Researcher: The nanobody covers a helix and the neighbouring strands and loops of its target, a large polyvalent protein-associated domain-containing protein from an Oscillospiraceae bacterium. Both chains are numbered sequentially.

Target: MTFPKILDGARVLYYTQQDYYGTVRYTTGEIAEYIRYLVICKYEKDAQYYLFGCNAEYEVVSDFPSVSVEQCMLIAENSYERDVSWIAMN

Starting nanobody: QVQLAETGGGLVQPGGARTLSCAASESISSFNIVGWYRQAPGKPRELVAEIFRNGAILYGDSLKGRFTISRDNAANTVNLQMNNLAPEDTALYYCNARLFDGGERREYWGQGTQVTVSS

The two are predicted to dock like this:
């Protein structure tokens, strides 16, 4: 399987294998989305990096702006219950 | 509602040292990330240092090893020890905390404490 090179208009720098990293919930507490991938992205004209959470259909369902790839990776490691293993996009 | 309060700012001579402290209205250990940013006049806000829940520390690129961040769970504070201060360190220093709550991101900022290094 080939992970998308562009996600939500941003260039993909790093992605993970599919797993259950977390959920997005409605205010009622019901699960709205499962976060199945973590992705580090950069928009061409934005100085910031983004840590995206994606569902199984590669739709961005959460984001976390960041100052660097290193910060993205540390945020991911400290915000989800699964081990995070990064795959560099070449 | 999380409140963050910075203390320790003020006027300092070049080469001097100063410790900033950030007190939180909730337990510091409950946040995924706690740390310090700064903003000098006419410049964008930049990362100074932050501590992650697992104890990892990230420093901003411009600090050259002069600053040390620590977390004091007993005092419920996040402290920034600044050494060998120079006029380029003059800025408004902000405490920042981030929390994941059910997949949602929440971010909190203090009002800032001014550090001024005389020329």
């Amino acid at each position: 399987m080939t992970f998308p090179k562009i996600l939500d208009g941003a260039r993909v720098l790093y992605y993970t294998q599919q797993d259950y990293y977390g959920t997005v919930r409605y205010t009622t507490g019901e699960i709205a989305e499962y976060i199945r991938y973590l992705v580090i992205c950069k928009y061409e004209k934005d100085a910031q990096y983004y840590l995206f959470g994606c569902n199984a259909e590669y739709e961005v369902v959460s984001d976390f702006p960041s100052v660097s790839v290193e910060q993205c990776m540390l945020i991911a490691e400290n915000s989800y219950e699964r081990d995070v293993s990064w795959i560099a996009m070449n | 509602q999380v409140q963050l309060a910075e203390t320790g700012g003020g006027l300092v001579q070049p080469g001097g040292a100063r410790t900033l402290s950030c007190a939180a209205s909730e337990s510091i250990s409950s946040f995924n990330i706690v740390g310090w940013y700064r903003q000098a006049p006419g410049k964008p806000r930049e990362l100074v240092a932050e501590i992650f829940r697992n104890g990892a520390i990230l420093y901003g690129d411009s600090l050259k090893g002069r600053f040390t961040i620590s977390r004091d769970n007993a005092a419920n504070t996040v402290n920034l020890q600044m050494n060998n201060l120079a006029p380029e360190d003059t800025a408004l220093y902000y405490c920042n905390a981030r929390l994941f709550d059910g997949g949602e991101r929440r971010e909190y900022w203090g009002q800032g404490t001014q550090v001024t290094v005389s020329s």

Modeller: Its CDR2 lies along the target's helix, while CDR3 reaches F64, S79 and Y80. These structures and binding effects, however believable, are computed rather than measured.

Researcher: Would making the nanobody swaps E50Y and F52L improve our hit?

Modeller: No, a predicted setback, with no reliable pose. In the parent sequence, E50 hydrogen-bonds to the target's Q71, and F52 rests against L74, I75 and N78. Either a bulky tyrosine or the loss of the ring could disturb that fit.

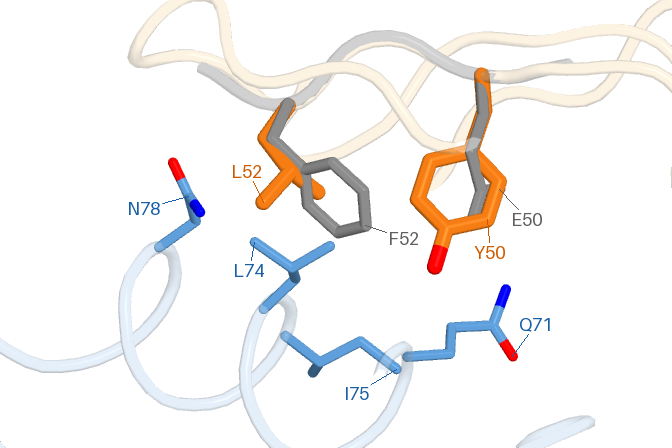
F52L and E50Y near Q71, L74, I75 and N78, with old side chains gray, new ones orange and target residues blue. These views use one predicted model apiece and draw its polar contacts as dashes; a bond that most other predictions lack is treated as absent in the text.

Researcher: Do F52Y and R105F make it bind better?

Modeller: Yes, predicted binding rises sharply. Y52 keeps the same helix contacts. In CDR3, F105 gives up arginine's salt bridge to the target's D63 and lies against F64, I75 and S79. Covering that largely hydrophobic patch may help, though the swaps share the credit. This becomes the parent sequence.

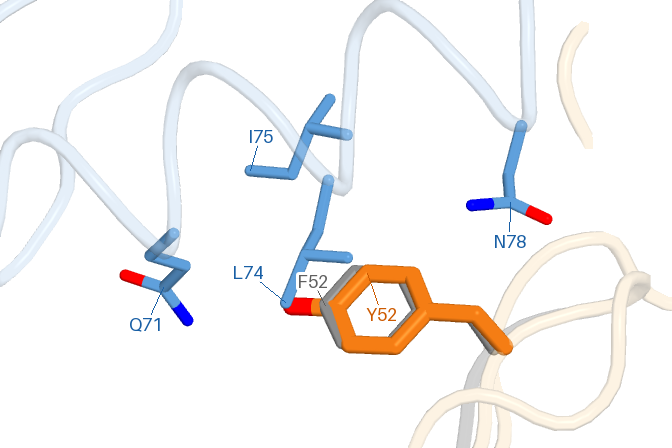
F52Y beside the target's Q71, L74, I75 and N78.

Researcher: Is L58P with E104R an improvement?

Modeller: No, a big step backward in the prediction, which finds no dependable pose. CDR2's L58 normally covers the target's E70, Q71 and L74, whereas CDR3's E104 only grazes F64. Proline may distort the strand carrying position 58.

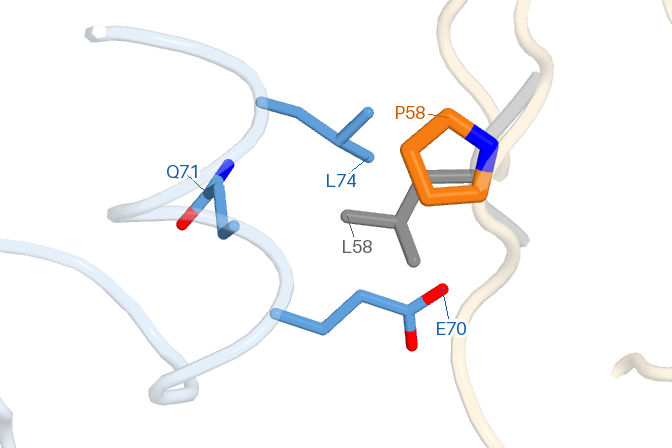
L58P overlaid on the parent pose, near the target's E70, Q71 and L74.

Researcher: What's the effect of Y52N and R98I?

Modeller: Negative, as modelled. CDR3's I98 meets the target's F64 and I75, where arginine only skimmed the surface. N52 keeps L74 and hydrogen-bonds to E77, but leaves I75 and N78. The nanobody's R53 and N54 also lose their backbone bonds to N78, suggesting the ring helps seat CDR2.

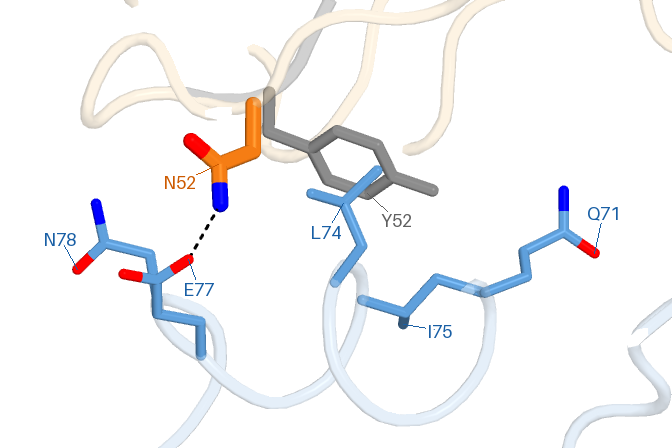
Y52N with the target's Q71, L74, I75, E77 and N78.

Researcher: Would switching to R53D and F100P help?

Modeller: No, a large predicted setback, and the pose is uncertain. The parent's R53 bonds through its backbone to the target's N78, and F100 touches F64, S79 and Y80. Reversing the charge or constraining CDR3 with proline could be responsible.

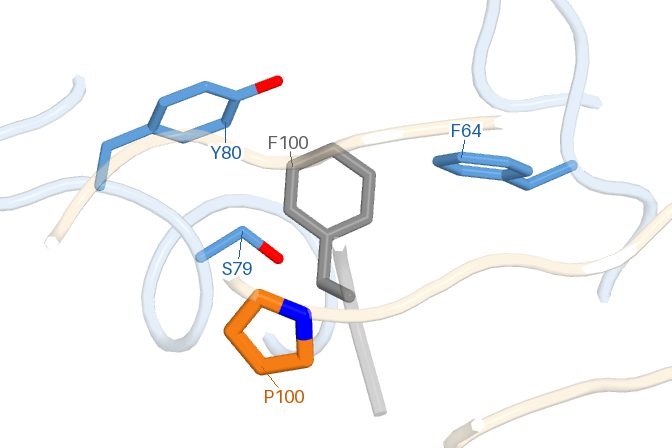
F100P near the target's F64, S79 and Y80.

Researcher: Do N32R and G102I strengthen binding?

Modeller: No, it is predicted to bind much worse. CDR1's N32 hydrogen-bonds to the target's N78 backbone, but arginine only brushes that area. CDR3's G102 pairs with the backbone of T23, while isoleucine merely grazes R25 and G29. Losing these anchors probably matters, and the nanobody's F105 also leaves I75.

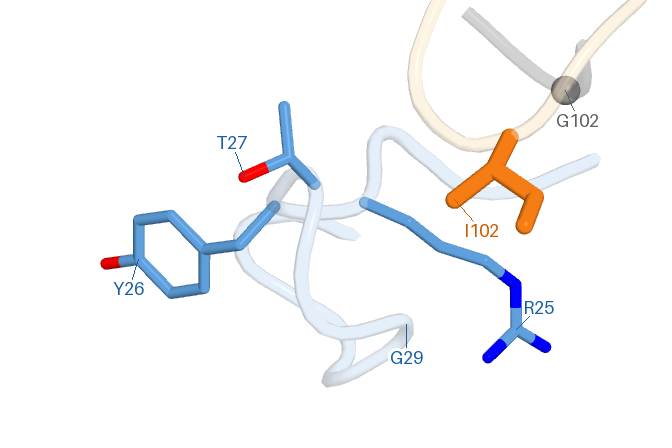
G102I near the target's R25, Y26, T27 and G29, with the old binder overlaid on the new pose.

Researcher: Does L58W with G103S improve on the parent sequence?

Modeller: No, a long step backward computationally, without a trustworthy pose. Tryptophan may crowd the helix where L58 fits. CDR3's G103 also pairs with the target's T23 backbone, possibly in a shape that suits glycine.

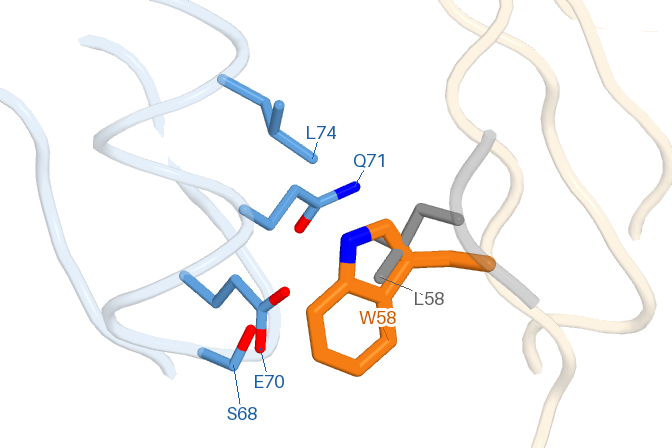
L58W near the target's S68, E70, Q71 and L74.

Researcher: What do N32F, L58V and G102L do?

Modeller: The predicted effect is strongly negative. Phenylalanine lacks N32's hydrogen-bonding amide, valine has less reach than L58, and leucine restricts the backbone more than G102. With no convincing pose, the cause stays open.

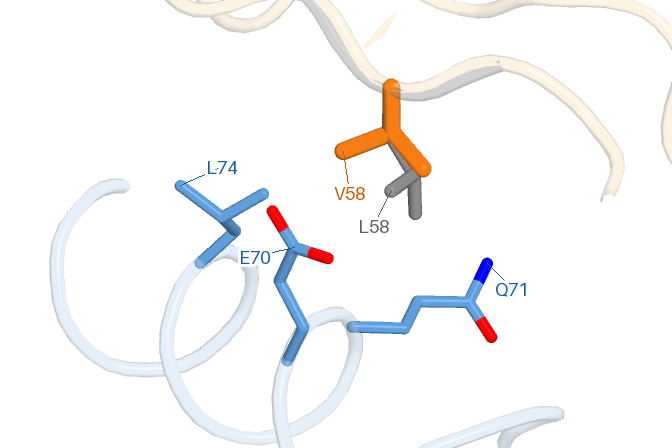
L58V overlaid on the parent pose, near the target's E70, Q71 and L74.

Researcher: Would N32Y and F100T give us a better hit?

Modeller: No, a major setback in the model. Y32 lies against the target's N78 and S79 but loses the hydrogen bond. The small, polar T100 keeps S79 while leaving F64 and Y80. A new bond from framework Y37 to the target's Q71 apparently cannot compensate.

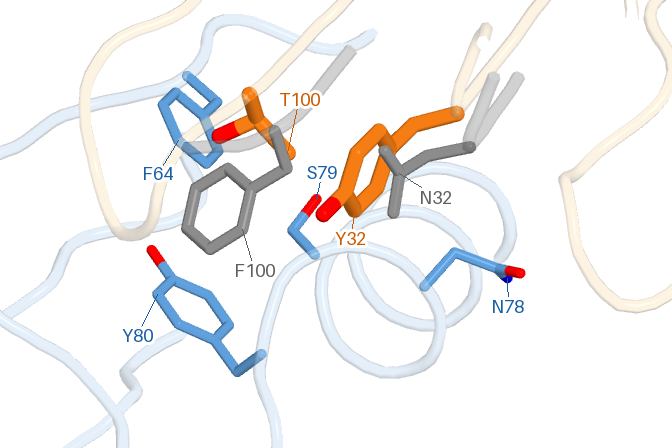
F100T and N32Y with the target's F64, N78, S79 and Y80.

Researcher: Do R53K, G102N and E104R raise binding?

Modeller: No, predicted binding stays about the same. K53 preserves the bond to the target's N78, which needs only backbone atoms. N102 trades T23 for contact with V24 and R25, including a bond to R25's backbone. R104 still just grazes F64, and F105 loses S79. The parent sequence stays.

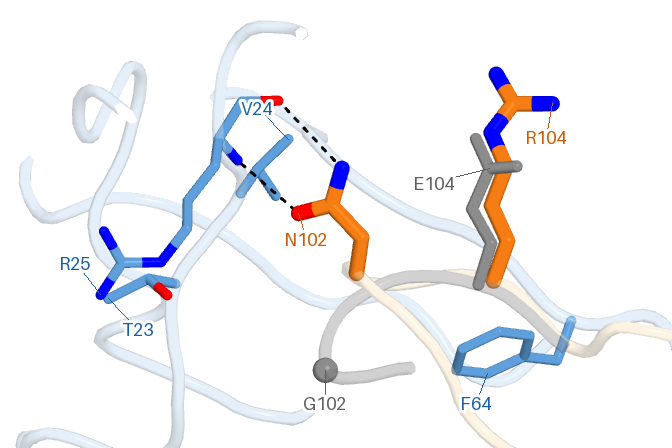
G102N and E104R near the target's T23, V24, R25 and F64, with the old binder overlaid on the new pose.

Researcher: Is the design with R98L, F100L and E104R an improvement?

Modeller: Yes, a predicted improvement. L98 settles against the target's F64 and I75, plausibly suiting them better than a charged side chain. L100 releases F64 but keeps S79 and Y80. R104 bonds to R25's backbone, and G102 shifts from T23 to R25. The nanobody's N32, I33 and Y37 gain contacts too. No single swap can claim the gain, and all carry forward.

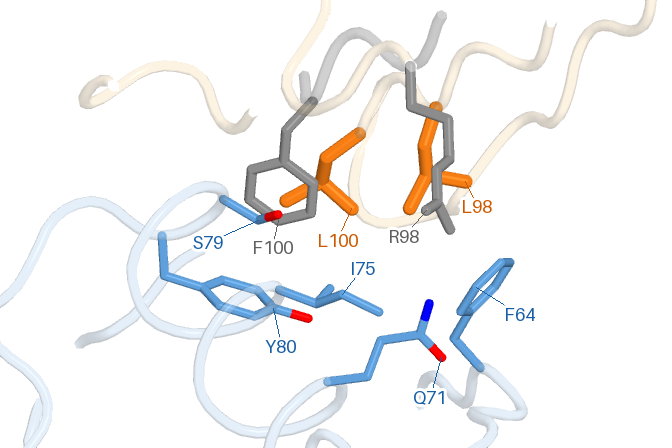
F100L and R98L with the target's F64, Q71, I75, S79 and Y80.

Researcher: How do N32T, Y52I and L98V affect binding?

Modeller: Negatively, by prediction. T32 touches the target's I75 but loses S79 and the N78 bond. I52 and V98 both let go of I75, and the nanobody's G103 loses T23. These branched side chains may lack the necessary reach.

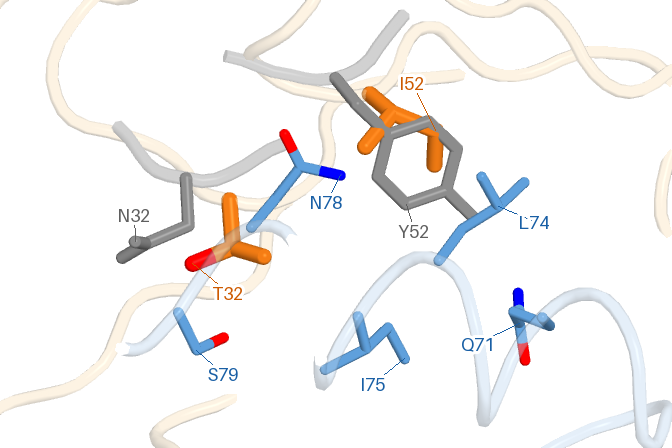
Y52I and N32T with the target's Q71, L74, I75, N78 and S79.

Researcher: Would adopting I33V and G102N improve our hit?

Modeller: Yes, a computed improvement, making this the parent sequence. N102 keeps the backbone pairing with the target's R25 and now also rests against it, which may help. CDR1's V33 touches I75 less than isoleucine does, so its contacts don't explain the gain.

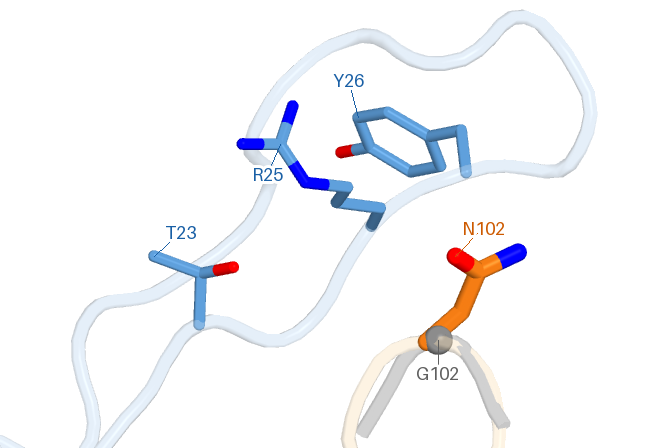
G102N beside the target's T23, R25 and Y26.

Researcher: Do L98F and L100Y make it bind better?

Modeller: No, it is expected to bind worse. F98 keeps the target's F64 but loses I75, while Y100 touches the same residues as leucine. The nanobody's F105 loses L51, and N54 loses a bond to N78. The added rings may crowd their neighbours.

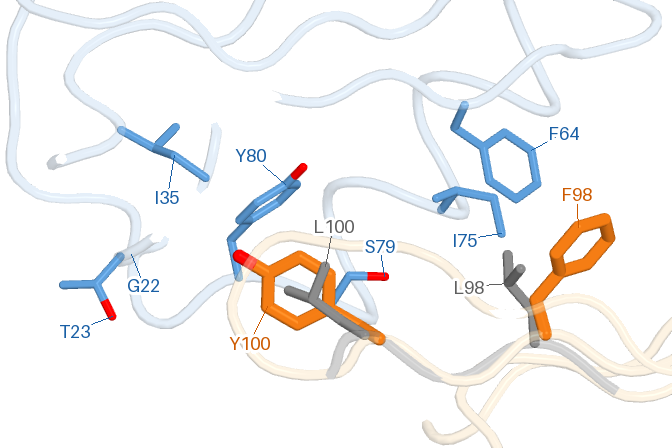
L100Y and L98F amid the target's T23, I35, F64, I75, S79 and Y80.

Researcher: Is V33L with F105L an improvement?

Modeller: No, a predicted step backward. L33 restores contact with the target's I75. However, F105 spans L51, F64, I75, S79 and Y80, and leucine retains only F64. That patch seems to need a broad ring.

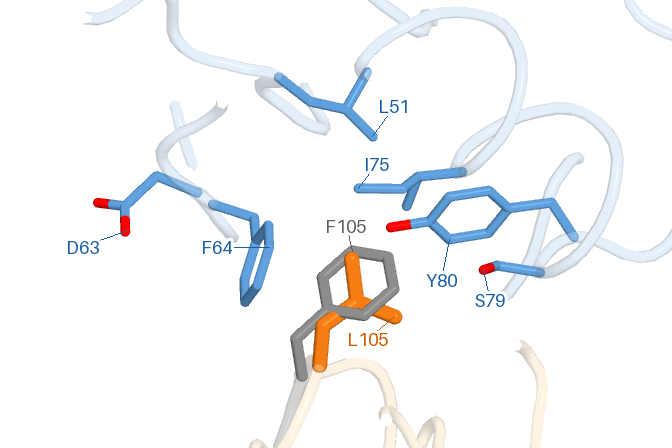
F105L amid the target's L51, F64, I75, S79 and Y80.

Researcher: What's the effect of N102W and F105W?

Modeller: Neutral, as predicted, so neither carries forward. W102 keeps the target's R25 and spreads across Y26 through G29. W105 holds phenylalanine's partners except L51. The extra surface brings no net gain.

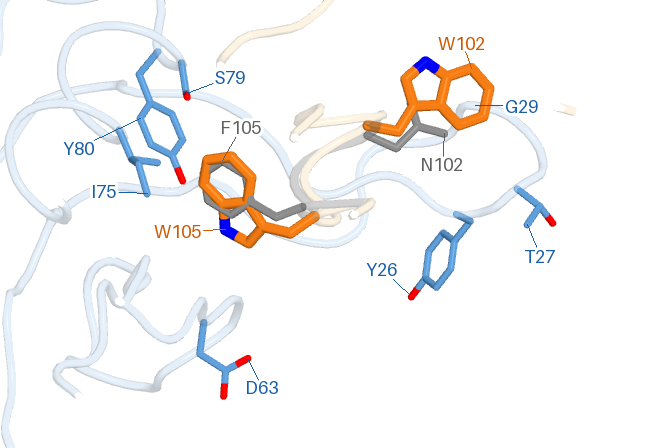
F105W and N102W near the target's Y26, T27, G29, I75, S79 and Y80.

Researcher: Which design is best overall?

Modeller: The one carrying I33V, F52Y, R98L, F100L, G102N, E104R and R105F. It is predicted to bind far better than the start, with a confidently modelled interface.

Final nanobody: QVQLAETGGGLVQPGGARTLSCAASESISSFNVVGWYRQAPGKPRELVAEIYRNGAILYGDSLKGRFTISRDNAANTVNLQMNNLAPEDTALYYCNALLLDNGRFREYWGQGTQVTVSS

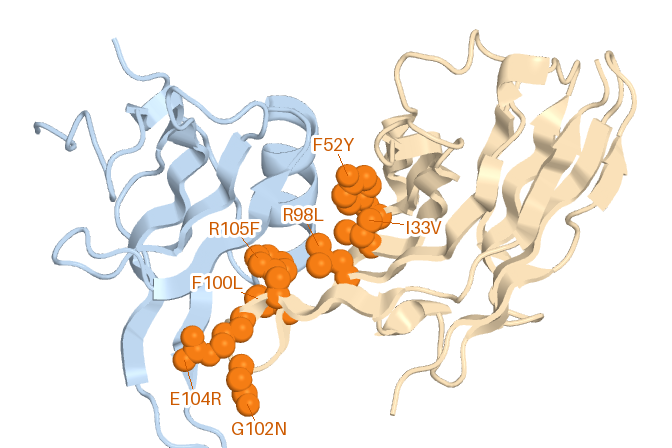
The final complex, with the target pale blue, the nanobody pale orange and changed side chains as orange spheres.

Researcher: What does this target want from a binder?

Modeller: The predictions favor hydrophobic cover over the target's F64, I75 and Y80, supplied by an aromatic ring at nanobody position 105 and leucines at 98 and 100. Along the helix, they favor Y52 and L58, with N32, R53 and N54 bonding to the target's N78, and Y37 and E50 to Q71. At the strand edge, N102 and G103 pair with the target's R25 and T23 backbone.

Since the swaps come in groups, the cautions are tentative. The predictions discourage replacing N32 or L58, removing the ring at 52 or 105, putting rings at both 98 and 100, and placing proline or threonine at 100.